# Mutations in a minibinder against a bacterial DUF1330 protein

The target, a bacterial DUF1330 domain-containing protein: MYLIQILLPLYDNEGVPFTQDEFLKVRDQLSERFGGITTYMRSPARGLWKETRETTVHDDIVIYEVMAAELDRAWWKRYRQQLAADFRQDILIVRSSEIELL

The starting minibinder, of 79 residues: GDKLEEEVSASKEDVDKLKVTLGDASAKVENGILILSFKDKKEEFKYEDIFAYPFKFGDYRFVALKQNDNLQVAISPKQ

Predicted complex (target, then binder):
């Protein structure tokens, strides 16, 4: 089973906040495909923020998490590209971990 | 430190107790309305409409996030 994390910026490259509708669109797309998502602000472990910050210009993010039995790498490549375009990012991080549901 | 972030969360039953302050910035919930304040300026959002609201207000950044009827609000200094 896979945990997939999507790191979305809260602000564009000019420091303007993205709208709630843009975040709702991503929620709805992921919920339709994966049956639900977990959304949270960057965790107290700012290590994820520091790692992301070293690779991006903007370090304020919201994290979307989905779980999937299978990792469709082709679909995730296309979806990450779409998200990067929608959020006007040169680099948008999507990462996966193999997990065990206890 | 003087760059501390402040964060609070509350379930739906406790949301009217939600209050967080950082410097001249604050957030609270009254009668199902999230009120973001900076000095004498306010922005208001209905609780039921909240999903993810990043917001810049003065020298502060606010984020409101609602997941499974748990509202989380954070205030941080502008970078």
């Amino acid at each position: 089973m896979y945990l997939i994390q999507i790191l979305l910026p809260l602000y564009d490259n000019e420091g303007v906040p993205f709208t709630q509708d843009e975040f709702l669109k991503v929620r709805d797309q992921l919920s339709e495909r994966f049956g639900g998502i977990t959304t949270y602000m960057r965790s107290p472990a700012r290590g994820l923020w520091k790692e992301t910050r070293e690779t991006t210009v903007h370090d304020d993010i919201v994290i979307y998490e989905v779980m999937a039995a299978e990792l469709d790498r082709a679909w995730w490549k296309r979806y990450r590209q779409q998200l990067a375009a929608d959020f006007r990012q040169d680099i948008l991080i999507v990462r996966s971990s193999e997990i065990e549901l206890l | 430190g003087d760059k501390l972030e402040e964060e609070v969360s509350a379930s739906k039953e406790d949301v009217d107790k939600l209050k967080v302050t950082l410097g001249d910035a604050s957030a609270k919930v009254e009668n199902g309305i999230l009120i973001l304040s900076f000095k004498d300026k306010k922005e208001e959002f209905k609780y039921e409409d909240i999903f993810a609201y990043p917001f810049k207000f003065g020298d502060y950044r606010f984020v409101a996030l609602k997941q499974n009827d748990n509202l989380q609000v954070a205030i941080s200094p502008k970078q």

The site on the target combined helical residues (Gln20, Phe23, Leu24, Arg27), strand residues (including Thr39, Tyr40, Val62 and Tyr64) and loops carrying Leu10, Tyr11, Met41, Arg42 and Asp60, among others. All structures and binding effects described here were computed, and none was measured. The starting sequence, which the model could not place reliably on the target, served as the first working design.

Design 1. R61Y, in strand 7 of the binder, was disfavored by the calculation. It exchanged a flexible, positively charged side chain for a neutral aromatic one. Neither version had a dependable binding mode, so no contact could explain the difference.

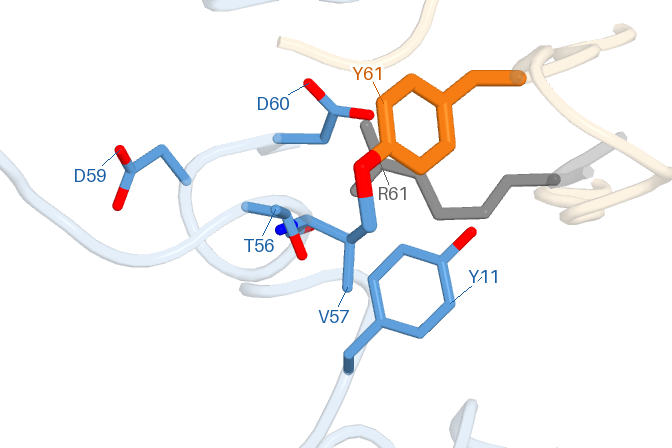
R61Y, with the old side chain in gray, the new one in orange, and target residues including Tyr11 and Asp60 in blue. The close-ups each come from a single predicted structure, whose polar contacts are dashed; the discussion ignores those that don't recur across predictions.

Design 2. With P54E in strand 6, the binder was predicted to bind more weakly. A compact, nonpolar ring gave way to a carboxylate, which is costly to bury, but the placement was too uncertain to show whether burial mattered.

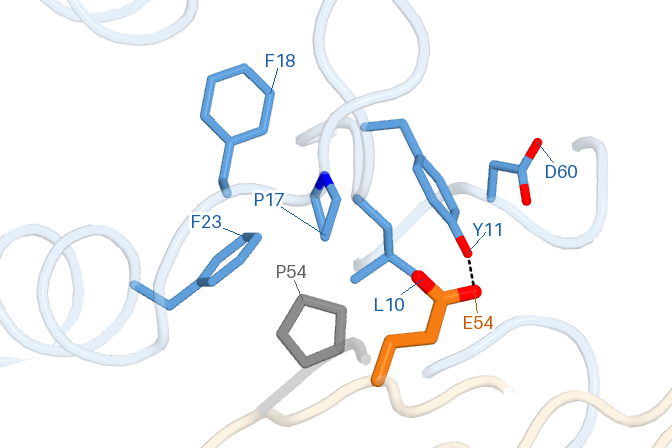
P54E with target residues including Leu10, Tyr11, Pro17 and Phe23.

Design 3. L65W, in strand 7, made binding less likely, by the model. Tryptophan kept the position hydrophobic while adding much bulk. A poor fit was possible, though neither complex was well enough defined to tell.

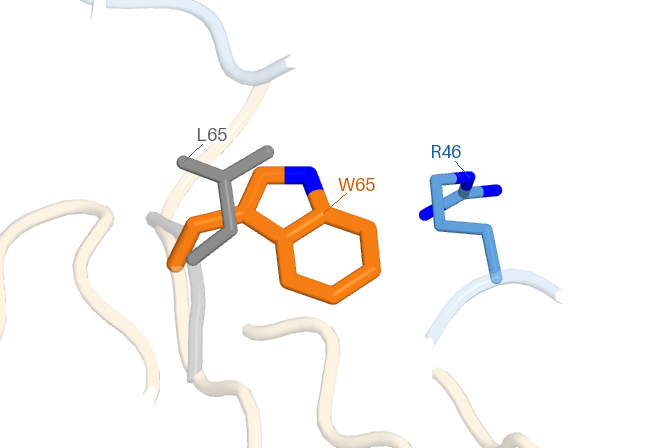
L65W and target Arg46, with the old binder laid onto the new pose.

Design 4. The calculation disfavored Q67H, also in strand 7. Histidine can form hydrogen bonds, but with less reach and freedom than glutamine. The binder still had no settled position, leaving the cause open.

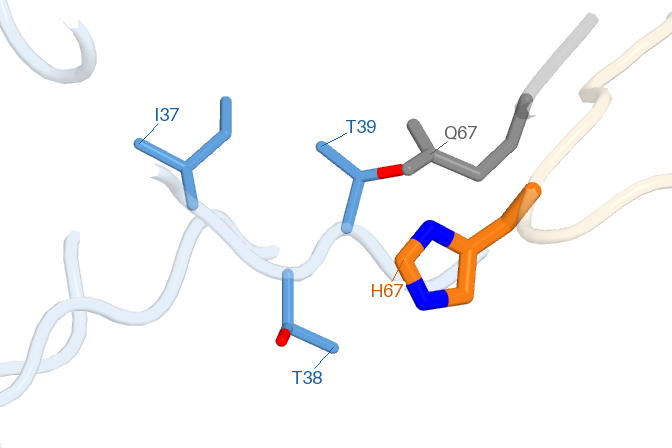
Q67H with target Ile37, Thr38 and Thr39.

Design 5. D49R, in a binder loop, was predicted to weaken binding. The mutation reversed a charge and lengthened the side chain, and there were no trustworthy contacts to account for its effect.

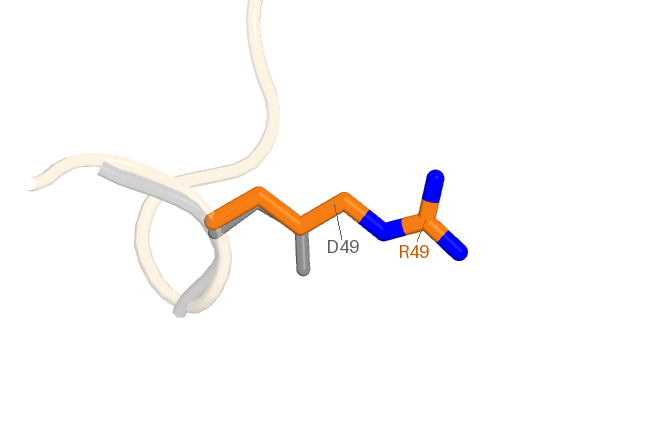
D49R, with the old binder laid onto the new pose and no target residue near enough to draw.

Design 6. Q67Y left the binder less likely to bind, by the model, and its placement remained unresolved. Both histidine and tyrosine had now ranked below glutamine, suggesting that this strand position was ill suited to a ring. The working design was still the starting sequence.

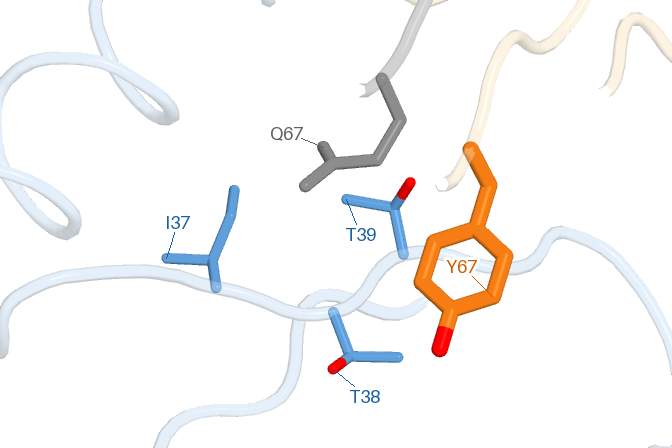
Q67Y with target Ile37, Thr38 and Thr39.

Design 7. A74R, in strand 8, was favored by the calculation and became the working design. The binder now took a well-defined position, with Arg74 lying against target Met41. The arginine also came near target Arg42, a like charge that would ordinarily repel it. Its long side chain may have supplied enough packing, beyond the reach of alanine, to outweigh that cost.

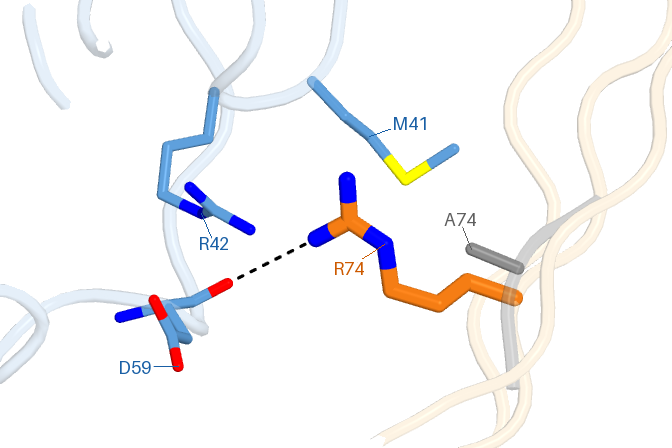
A74R with target Met41, Arg42 and Asp59.

Design 8. On this background, the R61Q variant was predicted to bind much more weakly. Binder Arg61 had rested against target Tyr11 and formed a salt bridge with target Asp60. With glutamine, which is shorter and uncharged, the defined binding mode disappeared. Loss of the ion pair was a plausible cause, consistent with the earlier tyrosine result.

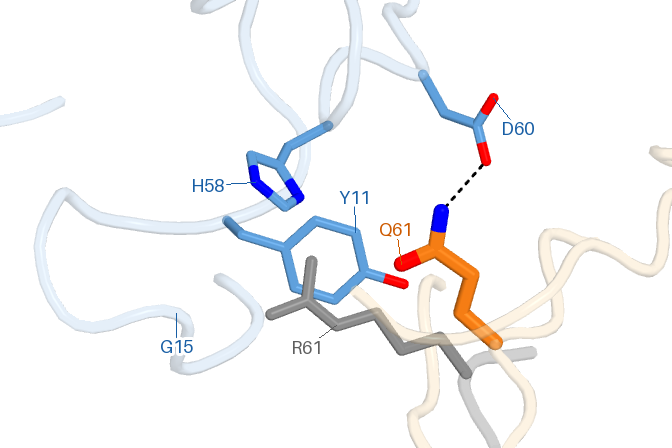
R61Q with target Tyr11, Gly15, His58 and Asp60.

Design 9. R74M was strongly disfavored. Methionine offered a long, nonpolar chain and removed the positive charge near target Arg42, yet the model could no longer place the binder reliably. Arginine apparently contributed more than a hydrophobic surface for target Met41.

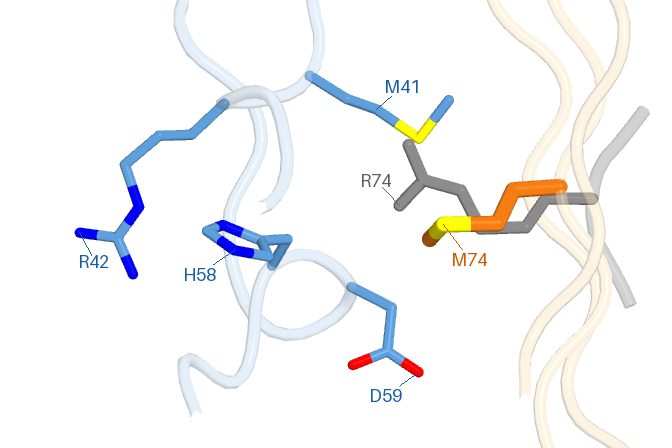
R74M with target Met41, Arg42, His58 and Asp59.

Design 10. F51N, in the loop before strand 6, made binding far less likely, by the model. Binder Phe51 had nestled among target Phe23, Leu24, Arg27, Thr39 and Tyr64, bridging the helical and strand parts of the site. The asparagine variant had no reliable placement, presumably because a small polar amide could not replace that broad nonpolar contact.

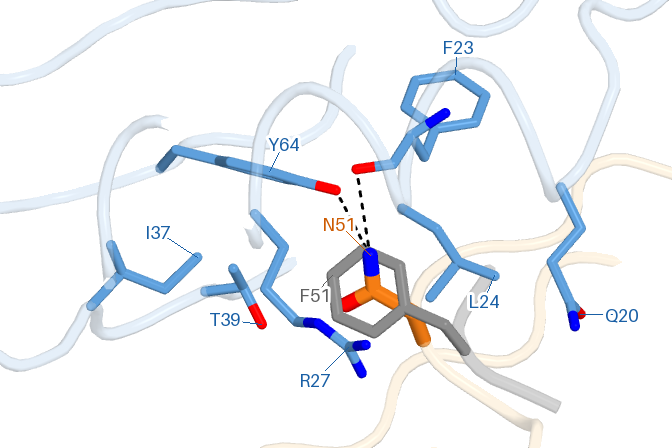
F51N with target residues including Phe23, Leu24, Arg27, Thr39 and Tyr64.

Design 11. The calculation strongly disfavored D49Y. Binder Asp49 had made a backbone hydrogen bond to target Gln20, whereas the variant gave no dependable complex. Tyrosine has the same backbone groups, so that contact did not explain the loss. Since arginine had also ranked lower, the small acidic residue may have helped to shape the loop.

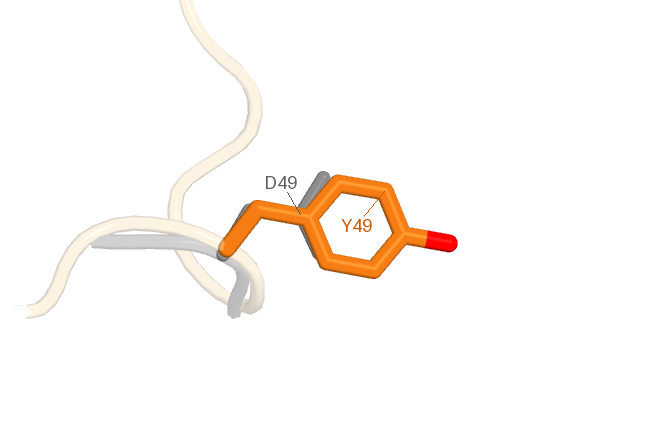
D49Y laid onto the earlier design's pose, with no target residue near enough to draw.

Design 12. With R74Y, the binder was predicted to bind more weakly. An aromatic ring took the place of the arginine that had lain against target Met41, and the binding mode became uncertain. The penalty was smaller than for methionine, for reasons the contacts did not reveal.

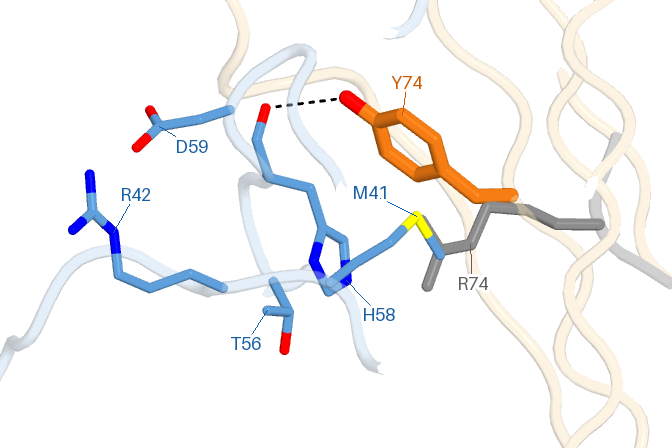
R74Y with target Met41, Arg42, Thr56, His58 and Asp59.

Design 13. By the model, the L65K variant was far less likely to bind. Binder Leu65 had covered target Thr39, Tyr40 and Met41, and with lysine no clear arrangement remained. Placing a charge against this patch probably carried a desolvation cost. Together with the tryptophan result, this suggested a preference for a nonpolar side chain of moderate size.

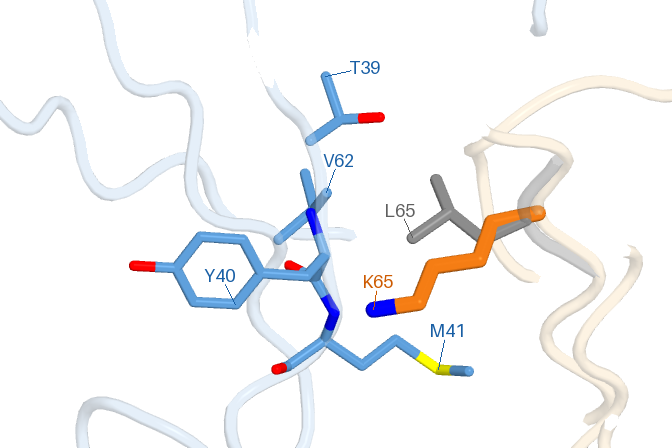
L65K laid onto the earlier design's pose, with target Thr39, Tyr40, Met41 and Val62.

Design 14. R74Q was heavily disfavored by the calculation. Glutamine kept a polar tip on a flexible chain, but did not sustain the binding mode in which arginine met target Met41. Arginine had thus outranked alanine, methionine, tyrosine and glutamine. Its reach and guanidinium group may both have mattered, although the contacts left that unsettled.

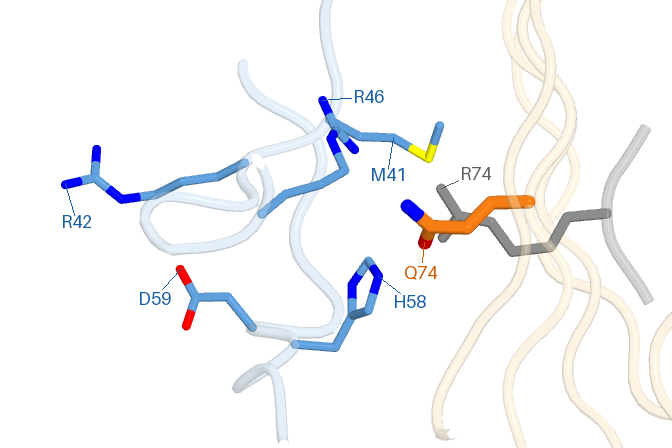
R74Q with target Met41, Arg42, Arg46, His58 and Asp59.

Design 15. Q67M was predicted to weaken binding. Binder Gln67 had hydrogen-bonded to target Thr39, while methionine leaned on target Thr38 instead. Elsewhere, binder Arg74 gained a hydrogen bond to target Ser43, but the new contacts evidently did not compensate. As histidine and tyrosine had also ranked lower, the geometry of the glutamine amide seemed best matched to Thr39.

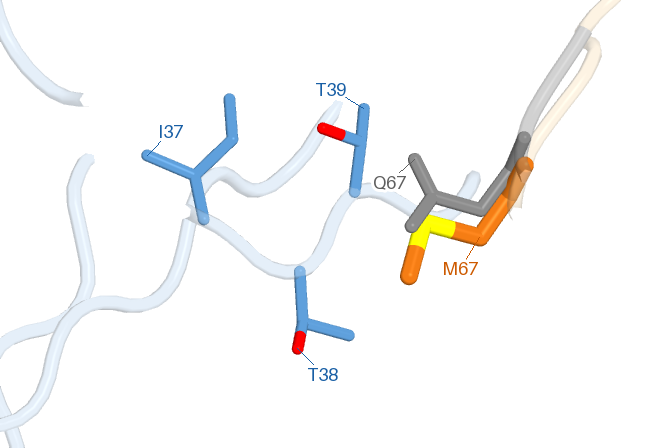
Q67M with target Ile37, Thr38 and Thr39.

Design 16. F45I, in strand 5, made binding more likely, by the model, and joined A74R in the working design. Phenylalanine had made no consistent contact with the target, and isoleucine only grazed target Gln20. So light a touch hardly explained the gain. The smaller, β-branched residue may have suited the strand or the binder's own packing better.

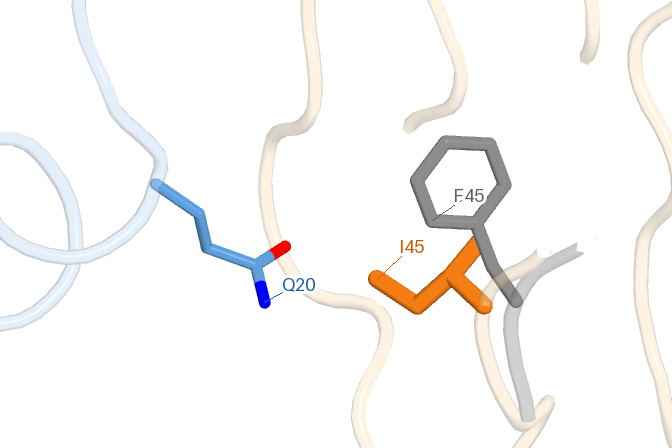
F45I with target Gln20.

Design 17. The R61V variant was predicted to bind far more weakly. Valine still touched target Tyr11, but the salt bridge to target Asp60 was gone. The binder shifted, and its Phe55 and Phe62 lost their backbone hydrogen bonds to Tyr11. Tyrosine, glutamine and valine all lacked the positive charge, suggesting that the ion pair helped hold the neighboring backbone in position.

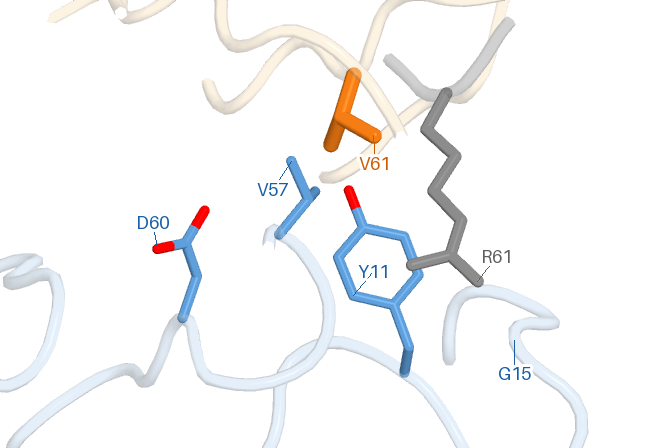
R61V with target Tyr11, Gly15, Val57 and Asp60.

Design 18. P54A left predicted binding about the same and was not carried forward. Proline had contacted target Leu10, Tyr11, Pro17 and Phe23, whereas alanine reached only Leu10 and Tyr11. The outer contacts therefore appeared dispensable. Given the earlier glutamate result, a small, nonpolar side chain may have mattered more than the ring itself.

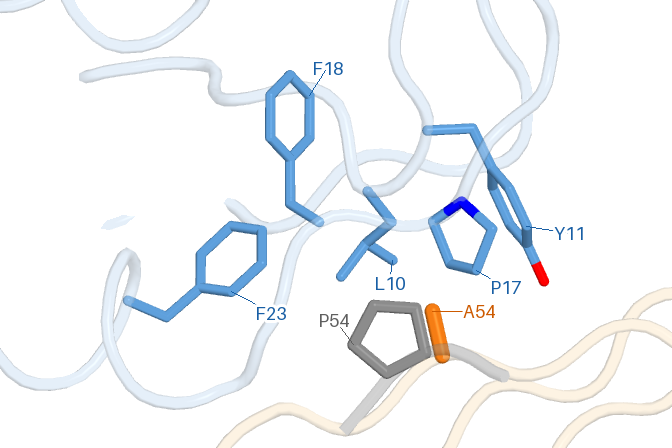
P54A with target Leu10, Tyr11, Pro17, Phe18 and Phe23.

Design 19. A52I, in strand 6, was strongly favored by the calculation and entered the working design. Alanine had made a backbone hydrogen bond to target Gln20 and touched target Phe23. Isoleucine kept both interactions and extended to target Thr39, Val62 and Tyr64. The larger side chain probably filled space left open by alanine, enlarging the hydrophobic patch shared with binder Phe51.

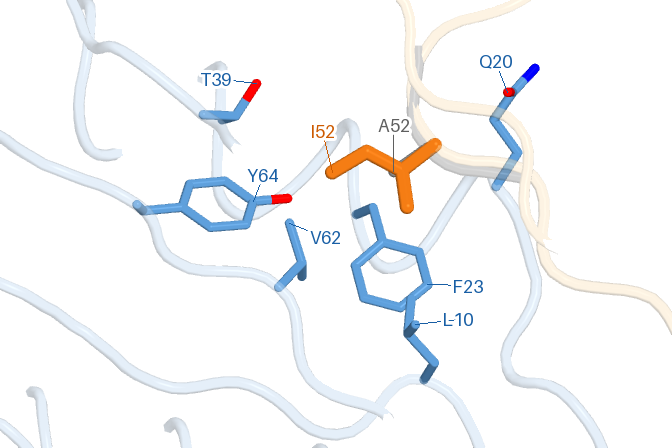
A52I with target residues including Gln20, Phe23, Thr39, Val62 and Tyr64.

The best design overall was F45I+A52I+A74R. It was predicted to bind far more tightly than the starting sequence, and its interface was modelled with confidence.

Its sequence: GDKLEEEVSASKEDVDKLKVTLGDASAKVENGILILSFKDKKEEIKYEDIFIYPFKFGDYRFVALKQNDNLQVRISPKQ

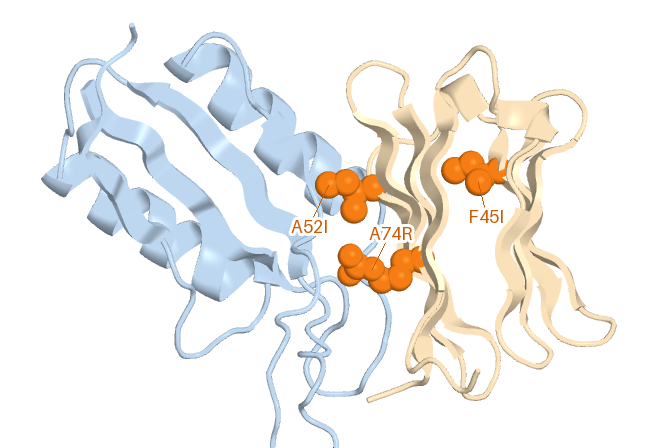
The final complex, with the target in pale blue, the binder in pale orange, and the side chains that differ from the start as orange spheres.

Taken together, the predictions favored a hydrophobic center on the binder: an aromatic ring at position 51 and a branched aliphatic side chain at 52, both against target Phe23, Thr39 and Tyr64. They also favored leucine at 65 over target Thr39, Tyr40 and Met41. At position 54, beside target Leu10 and Tyr11, either proline or alanine sufficed. Isoleucine was preferred to phenylalanine at 45, possibly for indirect reasons.

Around that center, the calculation favored specific polar side chains. Binder Arg61 paired with target Asp60, and binder Gln67 hydrogen-bonded to both the side chain and backbone of target Thr39. Binder Arg74 lay on target Met41 and, in the final complex, hydrogen-bonded to the backbone of target Arg42. Backbone hydrogen bonds also tied binder residues 49, 51 and 52 to target Gln20, and binder residues 55 and 62 to target Tyr11.

The changes to avoid, according to the predictions, were neutral replacements for either arginine, a small polar residue at 51, glutamate at 54, lysine or tryptophan at 65, a ring or methionine at 67, and large side chains in place of Asp49.